Student: Here are the target, a bacterial DUF6794 domain-containing protein, and the starting nanobody.

Target: MVDWNYPRTVDQAVERLISDLSLKDRVYVANLAREDLYLIHISLRSHIGQELGLWSGNKDLIESCRVMSGSPELRADQCPAVILEALWKKLRETHTLREVENKGFRQCGQ

Nanobody: QVQLQESGGGLVQAGGSLRLSCAASGSDISNKFVGWYRQAPGKQREFVAISFRSLRLYAGSVKGRFTISRDNAKNTVYLQMNSLEPEDTAVYYCNVVRNGTEYWGQGTQVTVSA

Predicted starting complex, target first:
Amino acid sequence: MVDWNYPRTVDQAVERLISDLSLKDRVYVANLAREDLYLIHISLRSHIGQELGLWSGNKDLIESCRVMSGSPELRADQCPAVILEALWKKLRETHTLREVENKGFRQCGQ
Amino acid sequence: QVQLQESGGGLVQAGGSLRLSCAASGSDISNKFVGWYRQAPGKQREFVAISFRSLRLYAGSVKGRFTISRDNAKNTVYLQMNSLEPEDTAVYYCNVVRNGTEYWGQGTQVTVSA
Repeated sequence: MVDWNYPRTVDQAVERLISDLSLKDRVYVANLAREDLYLIHISLRSHIGQELGLWSGNKDLIESCRVMSGSPELRADQCPAVILEALWKKLRETHTLREVENKGFRQCGQ
Repeated sequence: QVQLQESGGGLVQAGGSLRLSCAASGSDISNKFVGWYRQAPGKQREFVAISFRSLRLYAGSVKGRFTISRDNAKNTVYLQMNSLEPEDTAVYYCNVVRNGTEYWGQGTQVTVSA
């Protein structure tokens, strides 16, 4: 029986990951382009799989990943990518860097 | 063409401490994910710790005993290992990701005797 220590849904997993990030790091992740998500995936997949119980029989989280991705055959080793994309999308809704006209940031798009 | 050199491994008695170093050349690692992993004989490589900016994540088995840190001026990442246990015996590797490519060091052996 999976105990209460592991997140059982993608939303719960994302909330746990956000709680480990500083505000500055949340903003950084939120402003990554989709093409750059591989940076966080490659680096964090072992942590996510190992510490969220994906390798240890967290079937509820695996099933949540299958539902979210629309992929009923999704394997446990593919779940970290689903979770990280959900993290990125969530952070983009709440932590996206806006242009700051009066501060002179050099990244203002023209 | 990033090169990583681990050092600081060795033989230590249980309860002891070691500090591992991962020195990088060929690329500045100050804004990159740098991780420590370990592999015991006959086992799969497992995650130990990762550092990125202010983010510090640890495997549950080492949390509270191991600390990852950086010296960006030396382009180096450290793993301070305290309260070592025989189960920590492994080859320790550092890893950096640059432009979608993983770079690994050759590893340093840590052996913890009872």

How does the nanobody sit?

Tutor: Against a mostly helical surface. Numbering sequentially rather than by an antibody scheme, its F33 in CDR1 and I50 in CDR2 pack on target S43 and L44. More of CDR2 reaches target D25, Y28 and H47, CDR3 meets I42, and the framework lies along S46, H47, Q50 and E51. However reasonable they seem, all these structures and outcomes are computed, not measured. Each step edits the best design so far, called the reference.

Student: What about A to N at position 59? This CDR2 alanine only grazes target Q50 and E51.

Tutor: It ranks far worse, and the model finds no convincing placement. There may be little room here, beside the backbone hydrogen bond from binder G60 to target E51.

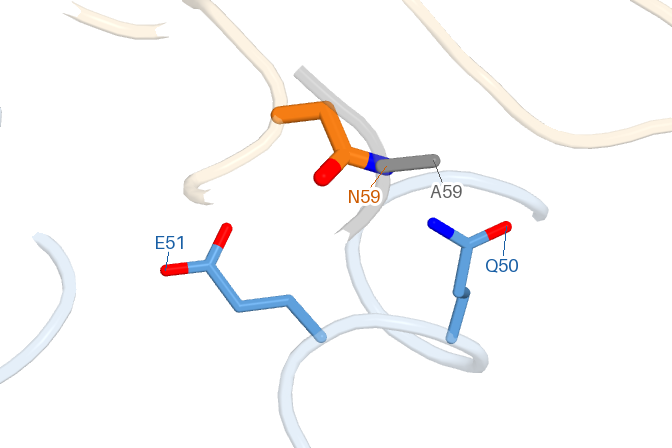
A to N at position 59 near target Q50 and E51, with the old side chain gray, the new one orange and target residues blue. Throughout, dashed lines are the polar contacts of just the one model drawn; the discussion ignores those that don't recur across predictions.

Student: E to F at position 102? This CDR3 glutamate rests on target I42 and forms a salt bridge with R45.

Tutor: That underperforms in silico. Phenylalanine keeps the I42 contact but cannot make the salt bridge, which probably accounts for the drop.

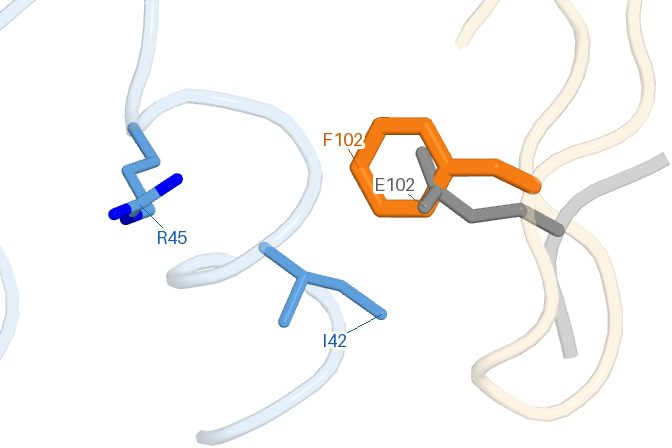
E to F at position 102, with target I42 and R45.

Student: F33 lies against target I40, S43 and L44. What does F to I at position 33 do?

Tutor: The variant is far less likely to bind, by the model, and its docking is uncertain. A smaller, branched side chain presumably cannot cover this patch as the ring does.

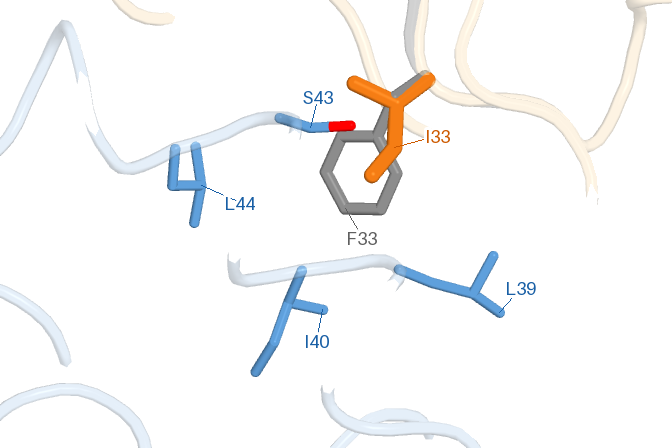
F to I at position 33, overlaid on the reference pose, with target L39, I40, S43 and L44.

Student: How about V to L at position 97 with G to R at position 100? In CDR3, the valine touches target I42, while the glycine brushes Y38, L39 and I42.

Tutor: The pair ranks better and joins the reference. L97 reaches target L39 as well as I42, R100 lies on Y38, and binder F33 also picks up L39. Longer side chains seem to cover this surface more fully, though neither edit can be credited alone.

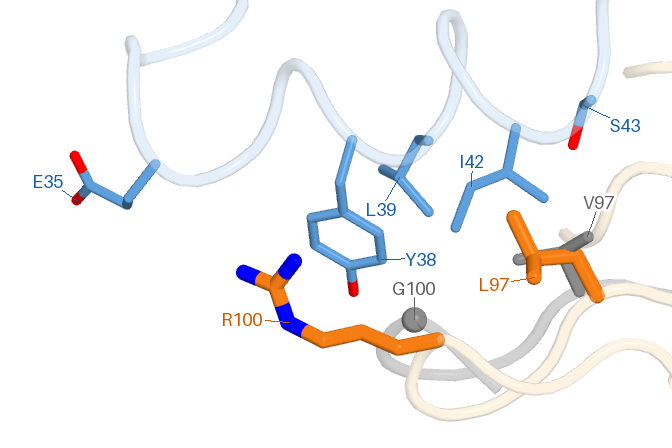
V to L at position 97 and G to R at position 100, with target E35, Y38, L39, I42 and S43.

Student: And R to E at position 100, where the arginine leans on target Y38?

Tutor: It is predicted to be very harmful. Glutamate still touches Y38, but binder L55 loses its backbone hydrogen bond to target D25. Repulsion from nearby target E35 is a plausible cause.

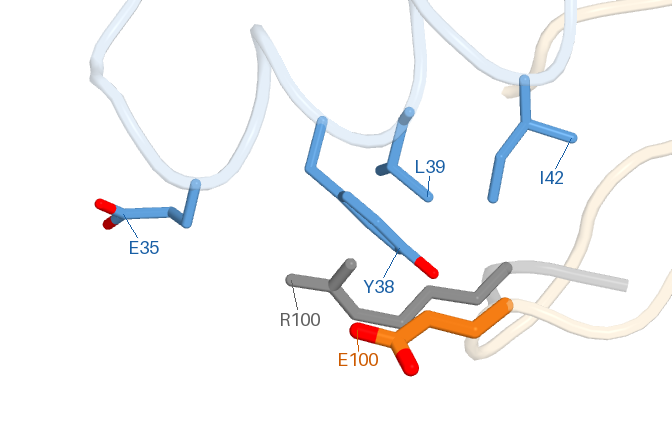
R to E at position 100, with target E35, Y38, L39 and I42.

Student: L57 in CDR2 contacts target D20 and H47. What follows from L to D at position 57?

Tutor: The design underperforms badly in silico, with no reliable pose. Aspartate gives up nonpolar surface and would bring a negative charge near target D20, both likely costs.

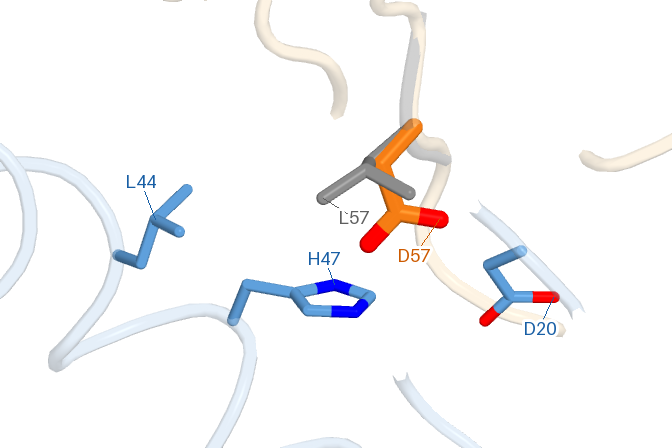
L to D at position 57, overlaid on the reference pose, with target D20, L44 and H47.

Student: Take S to N at position 54 with L to E at position 97. The serine hydrogen-bonds to target D25, and the leucine covers L39 and I42.

Tutor: Together they rank far worse, and the model cannot place the nanobody with confidence. A charge against those hydrophobic residues looks costly, but the asparagine may share the blame.

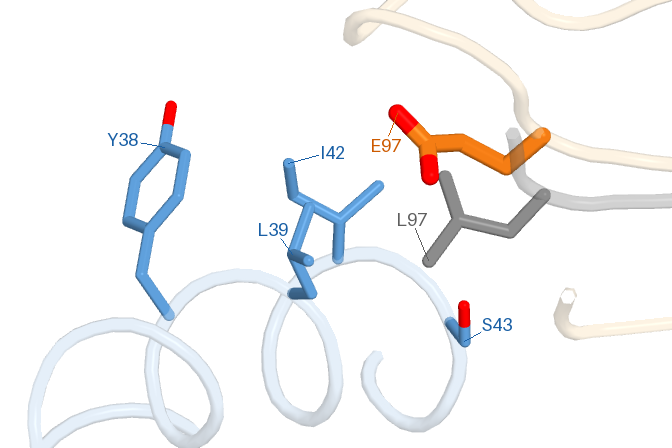
L to E at position 97, with target Y38, L39, I42 and S43.

Student: What of I to F at position 50, which sits on target S43 and L44?

Tutor: By the model, it is much less likely to bind. No dependable complex emerges, perhaps because the ring is too bulky for this central spot.

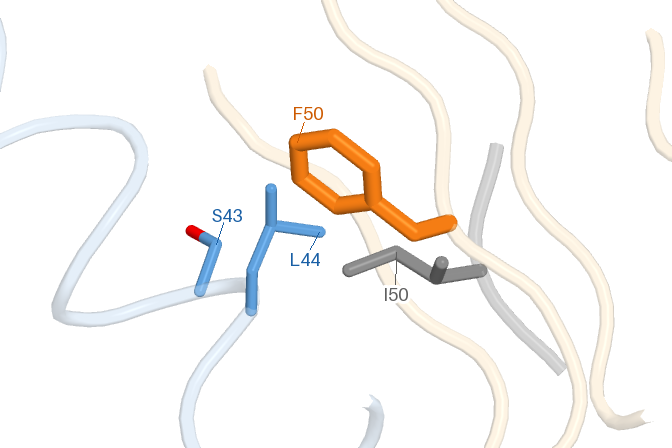
I to F at position 50, with target S43 and L44.

Student: L55 in CDR2 now presses on target D25 and hydrogen-bonds to it through the backbone. How does L to M at position 55 fare?

Tutor: It outperforms the reference by a wide margin in silico and replaces it. Methionine keeps both interactions and also reaches target L21. Its flexible, unbranched chain may settle here more easily.

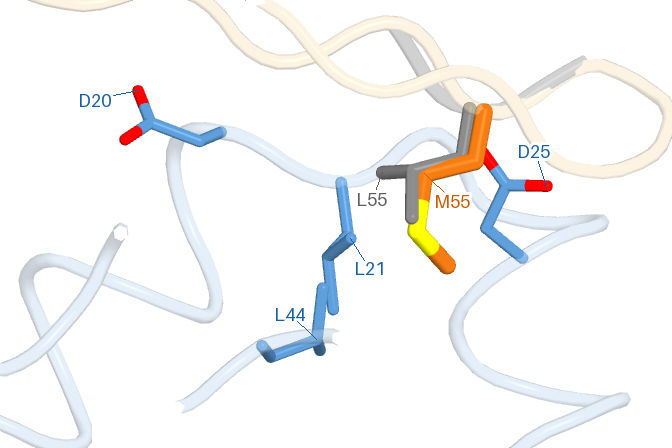
L to M at position 55, with target D20, L21, D25 and L44.

Student: What about I to S at position 50, again over target S43 and L44?

Tutor: That ranks far worse. Serine hardly reaches S43. Binder F52 gains target L39, but F33 loses L44 and M55 loses its hydrogen bond to D25. Given the phenylalanine result, this spot appears to need a medium-sized hydrophobic side chain.

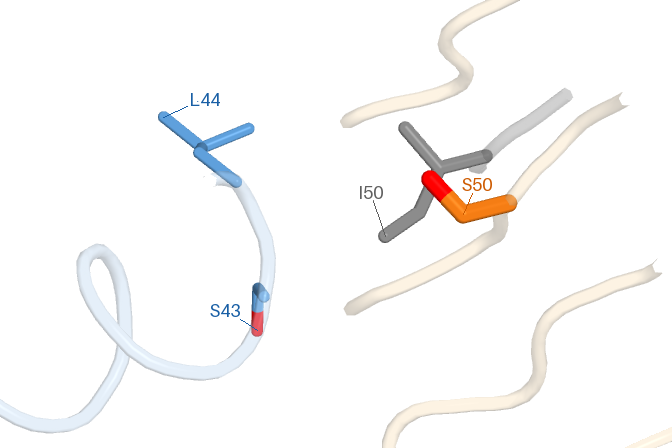
I to S at position 50, with target S43 and L44.

Student: And S to L at position 54, where the serine hydrogen-bonds to target D25?

Tutor: The edit is predicted to be harmful. Leucine lies against target K24 instead, which apparently does not repay the loss of the hydroxyl's bond.

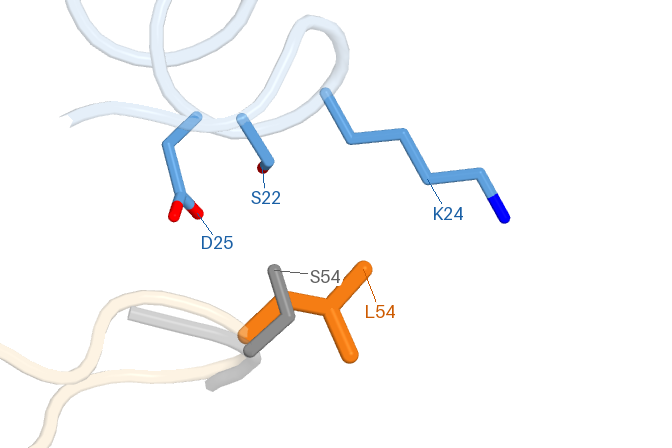
S to L at position 54, with target S22, K24 and D25.

Student: F52 in CDR2 rests on target Y28. What happens with F to H at position 52?

Tutor: It ranks about the same, so the reference stands. Histidine stays on Y28 and adds a hydrogen bond to it, whose benefit may be offset by shedding water from a more polar ring.

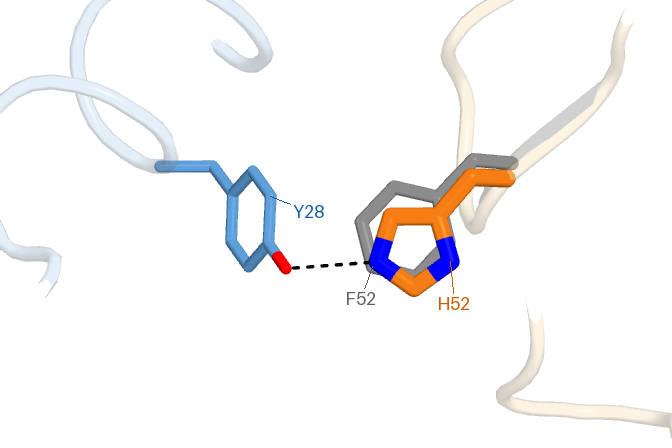
F to H at position 52, with target Y28.

Student: And F to M at position 52, against that same tyrosine?

Tutor: This one is more likely to bind, by the model, and becomes the reference. The partner is still target Y28, so the contacts don't explain the gain. Methionine may simply mold to the ring better.

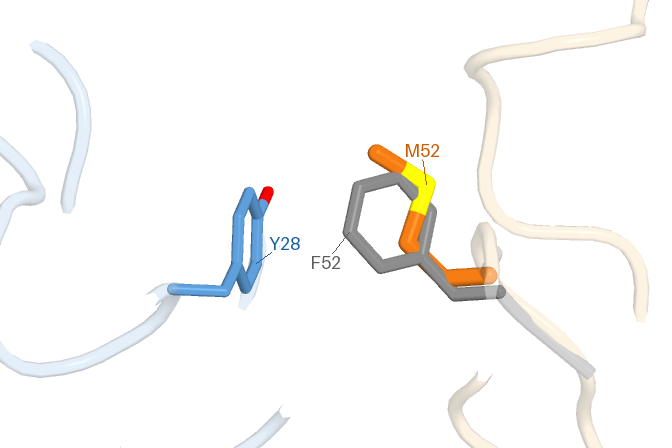
F to M at position 52, with target Y28.

Student: How about S to R at position 54 with M to H at position 55? Both current residues hydrogen-bond to target D25, and the methionine also packs there.

Tutor: The combination underperforms severely in silico, leaving no trustworthy pose. Arginine might seem to suit an aspartate, but these bulkier groups may crowd the loop. Their effects cannot be separated.

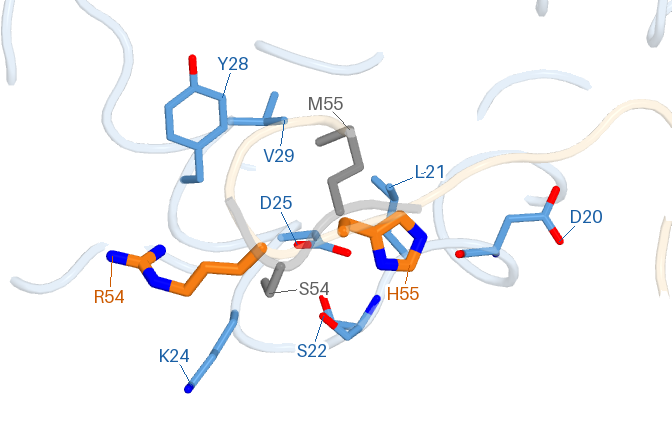
S to R at position 54 and M to H at position 55, overlaid on the reference pose, with target residues including K24, D25 and Y28.

Student: What about M to L at position 55? In this reference, the methionine's packing and backbone bond both involve target D25.

Tutor: Going back ranks worse. Leucine makes the same contacts, so they offer no explanation. Methionine is now favored in two backgrounds, although its earlier touch on target L21 does not seem necessary for that.

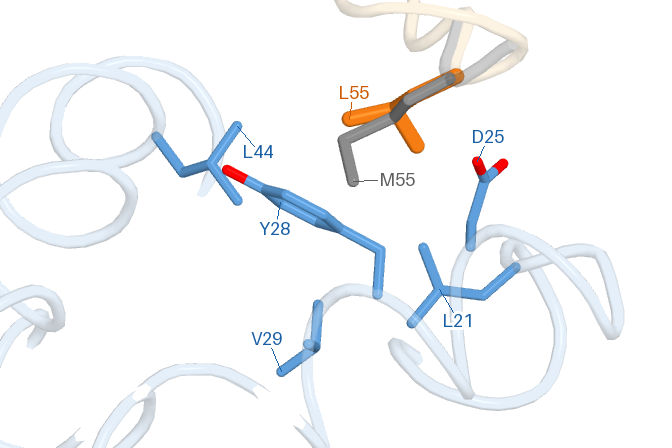
M to L at position 55, with target L21, D25, Y28, V29 and L44.

Student: Consider S to T at position 54 with L to Y at position 97. The serine bonds to target D25, and the leucine lies across L39 and I42.

Tutor: The pair is predicted to be harmful. Threonine keeps the D25 bond. Tyrosine packs on target I42 and S43 and hydrogen-bonds to the I42 backbone, but leaves L39. Binder Y37 and L57 gain contacts, while E102 loses target I42. Those gains may not make up for the lost packing, though either edit could be responsible.

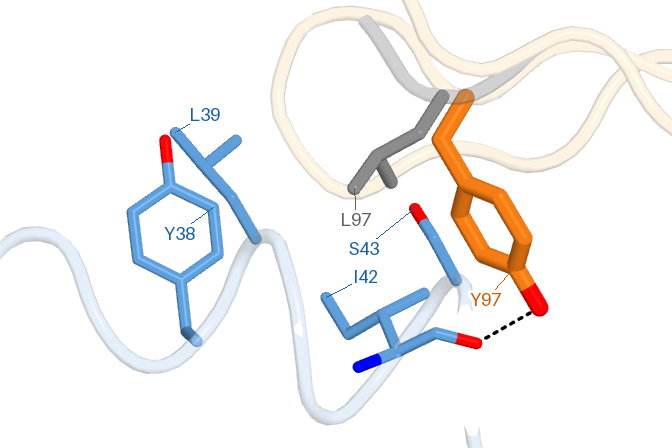
L to Y at position 97, with target Y38, L39, I42 and S43.

Student: And M to L at position 52 with Y to T at position 58? The methionine sits on target Y28, and the tyrosine skims H47 and E51.

Tutor: The design is far less likely to bind, by the model. L52 keeps Y28, while T58 has no lasting target contact. Binder F47 and S54 gain some packing, but F33 loses target L39 and I40, and I50 loses S43. That suggests a shifted central patch, without showing which edit shifts it.

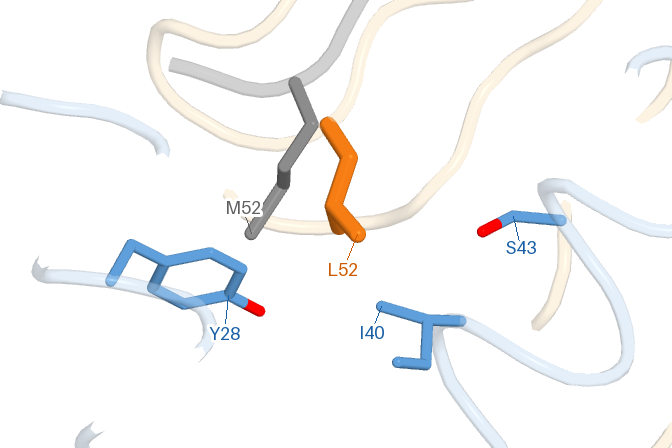
M to L at position 52, with target Y28, I40 and S43.

Student: What of L to P at position 97 with E to W at position 102? The leucine touches target L39 and I42, and the glutamate touches I42.

Tutor: They rank far worse. Both still meet I42, and binder Y37 gains target S46, but position 97 and F33 lose L39, and R100 loses Y38. Proline may distort the base of CDR3, or tryptophan may crowd it.

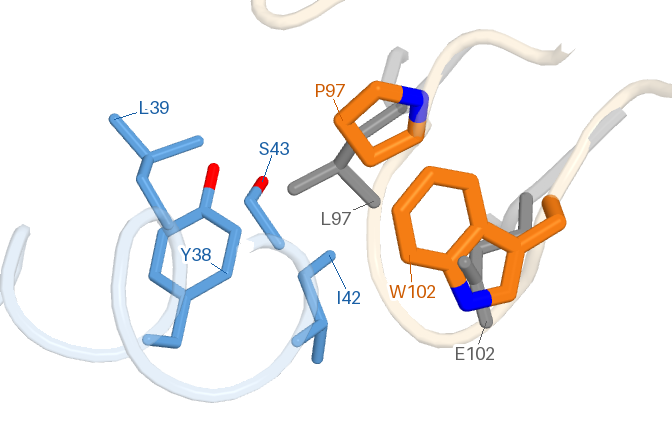
L to P at position 97 and E to W at position 102, with target Y38, L39, I42 and S43.

Student: Which design is best overall?

Tutor: The one carrying F to M at position 52, L to M at position 55, V to L at position 97 and G to R at position 100. It ranks far better than the start, with a confidently predicted interface.

Final design: QVQLQESGGGLVQAGGSLRLSCAASGSDISNKFVGWYRQAPGKQREFVAISMRSMRLYAGSVKGRFTISRDNAKNTVYLQMNSLEPEDTAVYYCNVLRNRTEYWGQGTQVTVSA

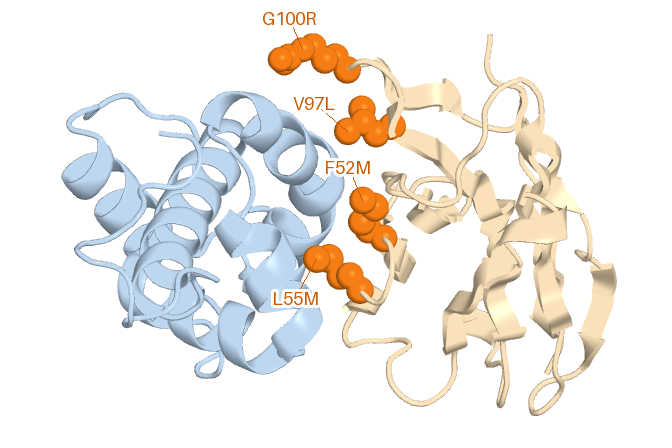
The whole final complex, with the target pale blue, the binder pale orange and side chains that differ from the start as orange spheres.

Student: So what does this target want from a binder?

Tutor: The predictions favor close nonpolar packing on target L39, I40, I42, S43 and L44, supplied by an aromatic F33, a medium-sized I50 and L97. They favor methionine at binder position 52 against target Y28, and at 55 against D25, with a small hydroxyl at 54 bonding to that aspartate. Arginine at 100 suits the Y38 edge, and leucine at 57 suits H47. Glutamate is preferred to phenylalanine at 102, although its salt bridge is absent from the final model. Binder F47 and G60, never varied, make backbone hydrogen bonds to target Q50 and E51.

The predictions argue against acidic side chains at binder positions 57 and 100, and probably 97, against shrinking F33, and against a much larger or smaller residue at 50. Even the lightly touching A59 seems best left small, and an added hydrogen bond is no guarantee of a predicted gain.